Researcher: The target is a phosphoribosyltransferase domain-containing protein from Helicobacter.

Its sequence: MLIELKSKYPLENLISDSRIKDTSPLELSQIHIKFGMFLGLEILGIQEKRKVKKAASQNGEQQEFVYYNDSNFAIIGILRAGLYIAEGIRQIFPNAAFYPIKEVGDLDSESIKNIKTKRLIIADSVINTGKSIKDFLAKTQAQQIYIATNVIYKPTIDSIINNCDGLFTIRISENSYKGIGSNDTGNRFFGIT

The starting minibinder, 63 residues long: HQVVQISELSEEGIEALRRVIDARAALRLAEAASANGGYTPAQIERLRRNVERAKRILRRYQN

The predicted pose of the binder on its target:
Amino acid sequence: MLIELKSKYPLENLISDSRIKDTSPLELSQIHIKFGMFLGLEILGIQEKRKVKKAASQNGEQQEFVYYNDSNFAIIGILRAGLYIAEGIRQIFPNAAFYPIKEVGDLDSESIKNIKTKRLIIADSVINTGKSIKDFLAKTQAQQIYIATNVIYKPTIDSIINNCDGLFTIRISENSYKGIGSNDTGNRFFGIT
Amino acid sequence: HQVVQISELSEEGIEALRRVIDARAALRLAEAASANGGYTPAQIERLRRNVERAKRILRRYQN
């Protein structure tokens, strides 16, 4: 299952600002947090609803409230560039276990075991070859597996989509992303020339 | 691969989408377990058919 947000929401202003040379490192991180929040909302929107009785703030009477099921989530943010997308997703899933991880080898056996019982979201900034995503998919299992990203190179989709339960991206790129990798994209977030 | 427009789906369409996700997750978990002898080839094939059926039902709610 593939979901592209650019094709359904007018995200071009944020996308364009994320691609402009003059966008500051702080502004870029803030844009990626917003992308993470939109990706998180799309993932949450397909979860089950539940009705919960709680005391209403206005009169203290029990009222029925509707919640989307945000329980038992874990978020892997692939460092460095995936950090801010993962943070945006965490704002939608505030009780999720949060794993900012550069390489899958940094997950200890206890974390792998705990993730196995969860609904997993793996957040990345740019998926070009898909090597990092594939490494995480090969070493982790979970009750559900979602991939969330800013941009994916179109030919890479088929190599990933059958190993996750849903692939969520802001945009799909027809072009290979030159200078791709943690050093180029990550350096923009941190002001490293 | 098929782009899904969640905002255009009815409540029934979102339920159909969840069923695709659940069927895909069940197949993925069963395929991982089958490397250790947890599932027969016939059980795996049934799970594959369940995914395709769920996808077919979801298409009824798409443009």

Where is the site?

Modeller: It spans the target's N-terminal strand, the helix ending at I46, and parts of the stretch from Q141 to F168. The binder meets it with a short strand, the adjoining loops and its first helix. Nothing here is measured; structures and binding effects alike are computed.

Researcher: In round one, would H1V/V4W/R28Y hypothetically make binding worse or better?

Modeller: Far worse, by prediction. In the parent, our best design so far, H1 rests on target L2 and I161, and V4 pairs with target L2 through the backbone. Binder R28 hydrogen-bonds to target Q141 and the A142 backbone, lies against I145 and forms a salt bridge with D165. The variant cannot be placed reliably, and no single swap can be blamed.

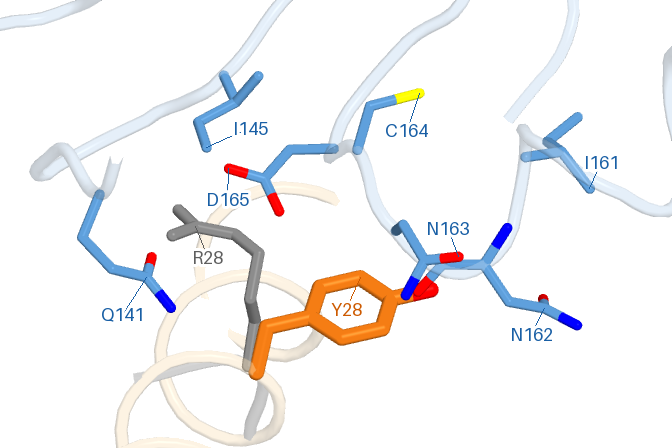
R28Y overlaid on the parent's pose near target Q141, I145 and D165, with the old side chain gray, the new one orange and target residues blue. Each close-up shows one of several predicted models, with close polar atoms joined by dashes; a bond that most other predictions lack is treated as absent in the text.

Researcher: Rate I21V: does it help, hurt or do nothing?

Modeller: It hurts predicted binding. I21, on the binder's first helix, sits against target M1, I46 and Y146. Valine, one carbon smaller, trades target I46 for Q144, and binder R18 also loses I46. The extra carbon probably helps cover this hydrophobic patch.

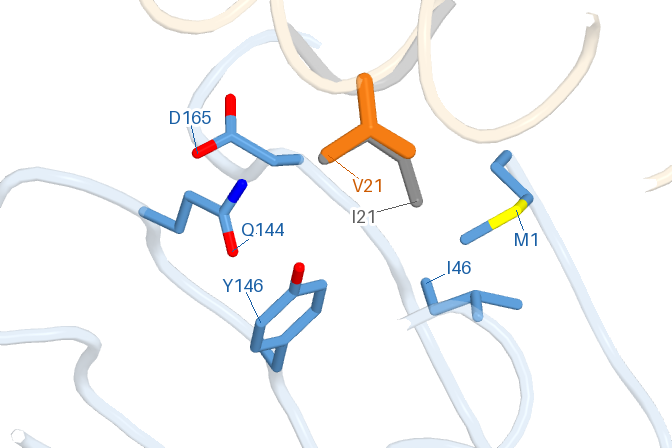
I21V beside target M1, I46, Q144 and Y146.

Researcher: Is H1M/I6L/I21F a weaker or stronger partner?

Modeller: Much weaker, the model suggests. The binder's new methionine exchanges target I161 for I157, and its loop residue L6 exchanges target I3 for E42. Binder F21 keeps isoleucine's neighbours and adds target D165, G166 and F168, while binder L17 leaves target I46. The ring may crowd the patch, but its effect is not isolated.

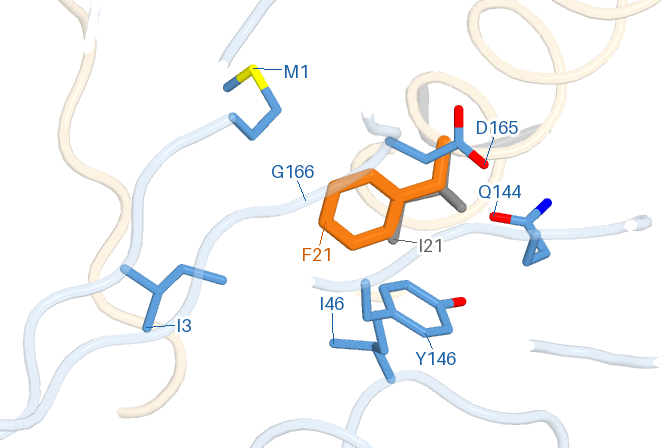
I21F among target M1, I46, Y146, D165 and G166.

Researcher: Would H1V alone make binding worse or better?

Modeller: Worse, as modelled. At the binder's tip, valine keeps target L2 but touches I157 instead of I161. A small branched side chain may cover this surface less well than a ring.

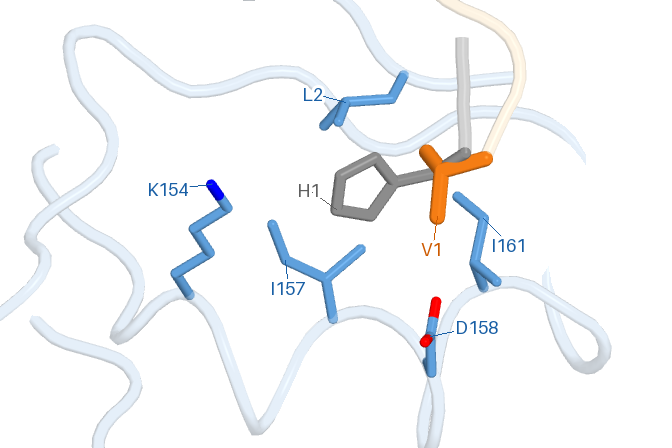
H1V near target L2, I157 and I161.

Researcher: How does H1Y rate: helpful, harmful or neutral?

Modeller: Helpful in the prediction, so it becomes the parent. Tyrosine keeps histidine's contacts with target L2 and I161 and adds I157 and D158. Its larger ring seems to bridge the target's strand and helix, outweighing the loss of binder V3's contact with target L2 and binder A25's backbone hydrogen bond to target D165.

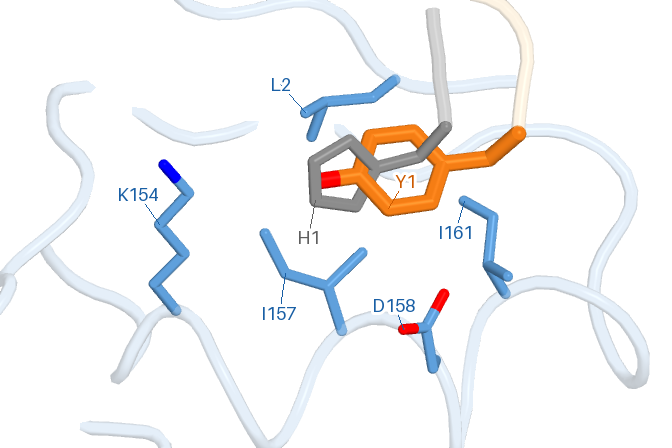
H1Y beside target L2, I157, D158 and I161.

Researcher: On that parent, does R28I give a weaker or stronger partner?

Modeller: A far weaker one is predicted. Isoleucine can supply neither arginine's hydrogen bonds to target Q141 and A142 nor its charge pairing with D165, and no dependable pose emerges. This lone swap suggests that the polar network anchors the binder's helix.

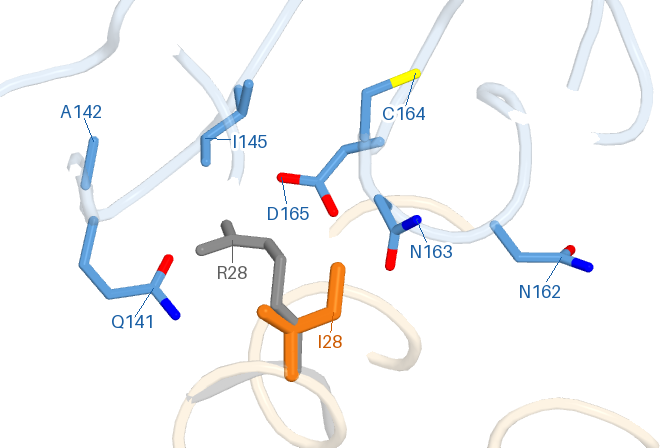
R28I overlaid on the parent's pose near target Q141, A142, I145 and D165.

Researcher: Would the binder do worse or better with E31R?

Modeller: Better, by prediction, and the swap is carried forward. Neither side chain at this first-helix position touches the target steadily. Elsewhere, binder R24 gains a hydrogen bond to the backbone of target D165, and binder A25 regains its bond to that residue. Replacing a negative charge with a positive one may suit the acidic D165, but direct contacts do not explain the gain.

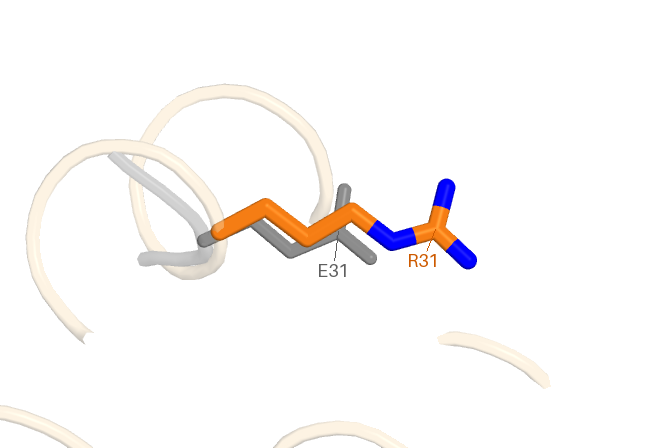
E31R, with no target residue close enough to draw.

Researcher: Rate the next round, Q2M/Q5H/S7A.

Modeller: It helps computed binding, and all three join the parent. Binder position 2 still touches target M1 and pairs with the L2 backbone, and position 5 still meets target K8. Binder A7 settles against target Y9, which serine only grazes, and binder E8 gains a salt bridge with target K8. The loop may be better seated, though no one swap can take the credit.

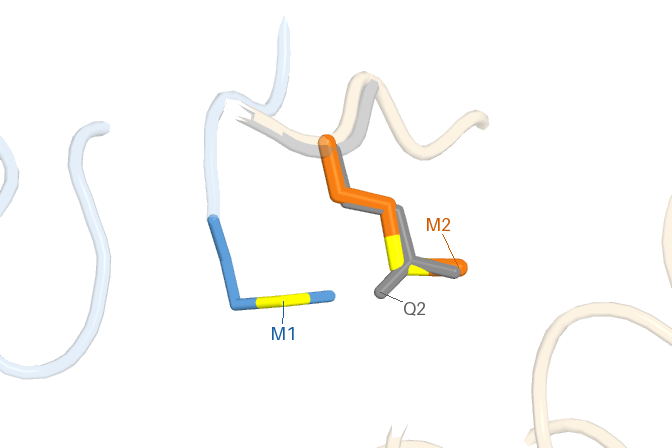
Q2M beside target M1.

Researcher: Is Y1H/M2E/A7S a weaker or stronger partner?

Modeller: Weaker, it appears from the model. Binder H1 hydrogen-bonds to target D158 but leaves L2. Binder E2 loses both target M1 and the backbone pairing with L2. Binder S7 shifts from target Y9 to K8, and binder E8's salt bridge disappears. A loosened strand and loop could both contribute.

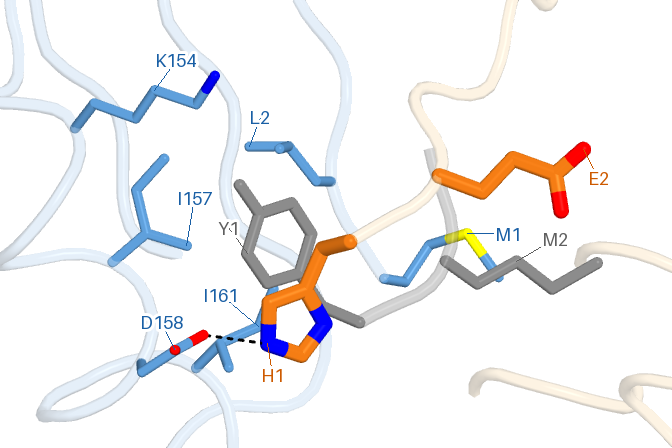
Y1H/M2E near target M1, L2, I157, D158 and I161.

Researcher: Hypothetically, is binding worse or better with A7G/I14V/R28M?

Modeller: Far worse, the prediction says. In the parent, A7 touches target Y9, I14 skims target G45 and I46, and R28 holds its polar network. The variant has no trustworthy placement. Losing arginine is a likely cause, given R28I, although the other swaps may add to it.

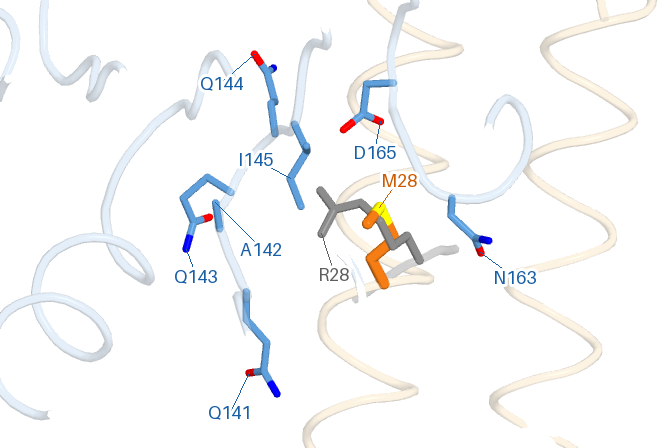
R28M near target Q141, A142, I145 and D165.

Researcher: Does I6L/A7P/L17V help, hurt or leave things level?

Modeller: It is expected to hurt. Binder L6 keeps target E42 and I46 but loses I3, as in the earlier leucine variant. Binder P7 touches target K8 and Y9, while binder E8 loses its salt bridge, perhaps because the loop is reshaped. Binder V17 keeps leucine's partners. This round cannot separate the three effects.

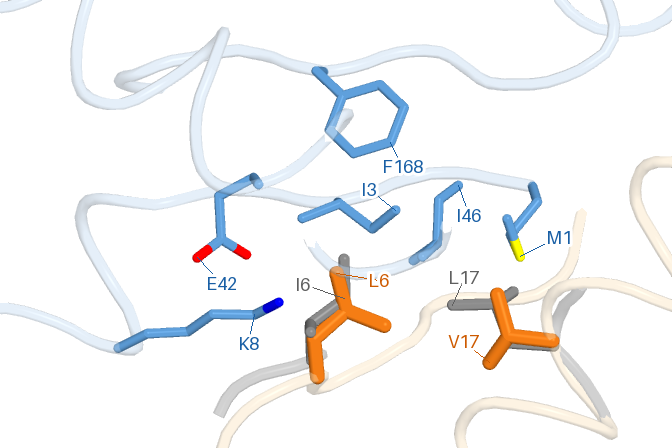
I6L/L17V among target M1, I3, E42 and I46.

Researcher: Is the L58F variant weaker or stronger?

Modeller: Much weaker, as computed. L58, on the binder's second helix, only brushes target M1, and phenylalanine makes no lasting target contact. Yet binder A7, L17 and V20 lose target Y9, I46 and M1 respectively, while binder I6 gains target F168. The bulky ring may disturb the binder's own packing and shift its binding face.

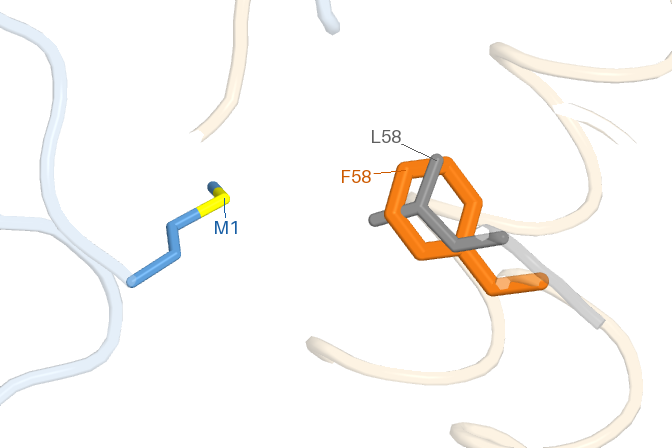
L58F near target M1.

Researcher: Would L17V by itself be worse or better?

Modeller: Worse, according to the model. Like leucine, valine at this first-helix position touches target M1 and I46, but binder M2 and R24 lose target M1, and binder I6 loses target E42. Valine is shorter and less suited to helices, so it may unsettle its neighbours.

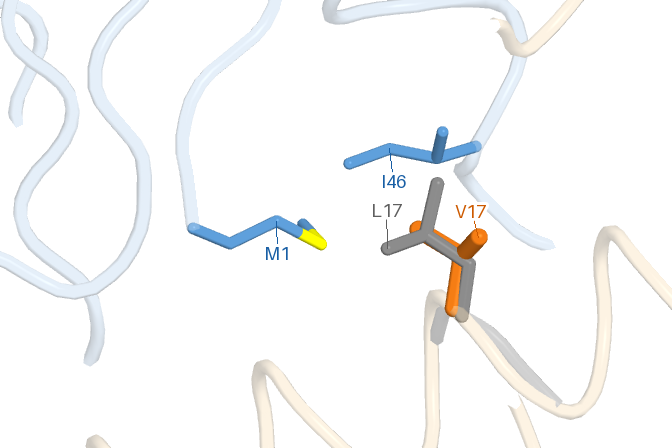
L17V beside target M1 and I46.

Researcher: Rate Y1R/A7L/R24L: helpful, harmful or neutral?

Modeller: Very harmful to predicted binding. The swaps remove the binder's aromatic tip, enlarge the residue facing target Y9, and eliminate the side chain that hydrogen-bonds to the backbone of target I161, C164 and D165. With the variant's pose uncertain, the cause stays open.

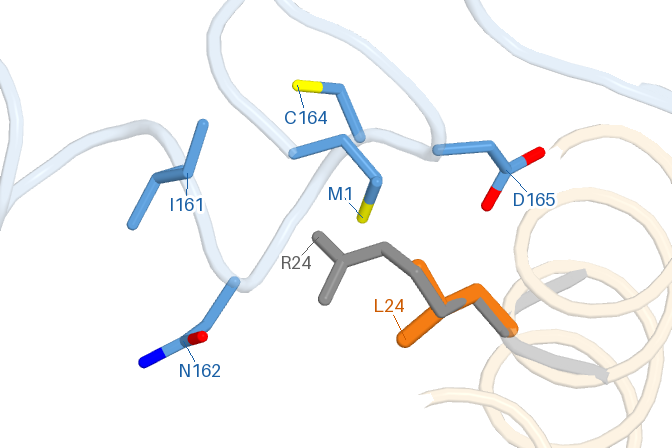
R24L overlaid on the parent's pose near target M1, I161, C164 and D165.

Researcher: Does R24N make a weaker or stronger partner?

Modeller: Apparently neither, in the model, so the parent stays. On the binder's first helix, asparagine gives up target M1 and I161 but still hydrogen-bonds to the C164 backbone and to D165. A shorter polar side chain seems sufficient here, even without a charge.

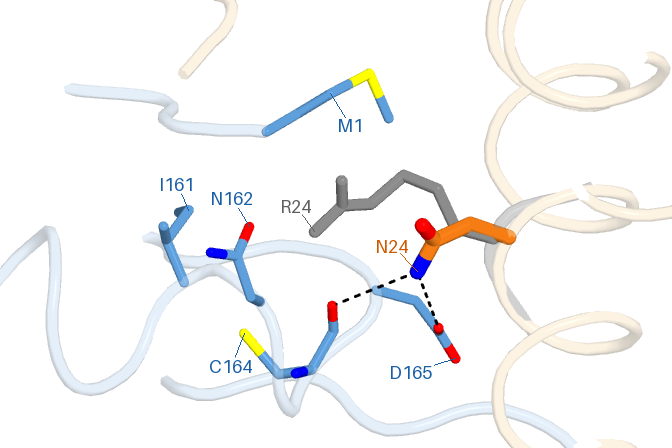
R24N near target M1, I161, C164 and D165.

Researcher: Would M2F make binding worse or better?

Modeller: Worse, by prediction. On the binder's strand, phenylalanine keeps the contact with target M1 and the backbone pairing with L2. However, binder V20 and R24 lose target M1, and binder A7 loses target Y9. A rigid ring may fit this junction less easily than flexible methionine.

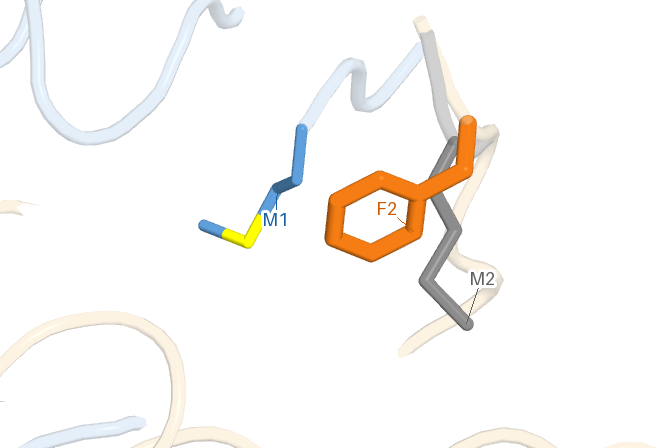
M2F beside target M1.

Researcher: Which design is best overall?

Modeller: The one carrying H1Y/Q2M/Q5H/S7A/E31R. It is predicted to bind far better than the start, with a confidently modelled interface.

Its sequence: YMVVHIAELSEEGIEALRRVIDARAALRLARAASANGGYTPAQIERLRRNVERAKRILRRYQN

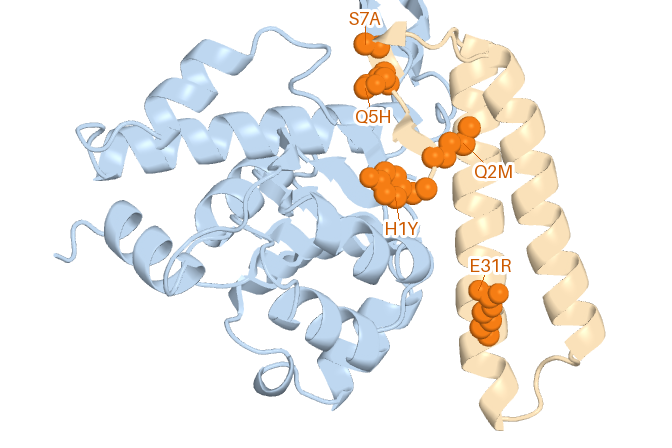
The final complex, with the target pale blue, the binder pale orange and side chains changed from the start as orange spheres.

Researcher: What does this target want from a binder?

Modeller: The predictions favor a hydrophobic centre with polar anchoring beside it. The binder's strand pairs with target L2 through positions 2 and 4, with tyrosine at position 1 reaching across to target I157, D158 and I161. Binder I6, L17 and I21 cover the patch around target M1 and I46. Arginine at binder position 28 appears central, engaging target Q141, A142 and D165, whereas position 24 accepts either arginine or asparagine for hydrogen bonding. Binder R31 is favored over glutamate despite having no steady contact, and binder M2, H5 and A7 are favored as a set, accompanied by a salt bridge from binder E8 to target K8.

On the binder, the predictions argue against valine at 1, 17 or 21, phenylalanine at 2 or 58, and hydrophobic replacements for R28. Judge a swap by its neighbours too, since a side chain can keep its own contacts while those around it lose theirs.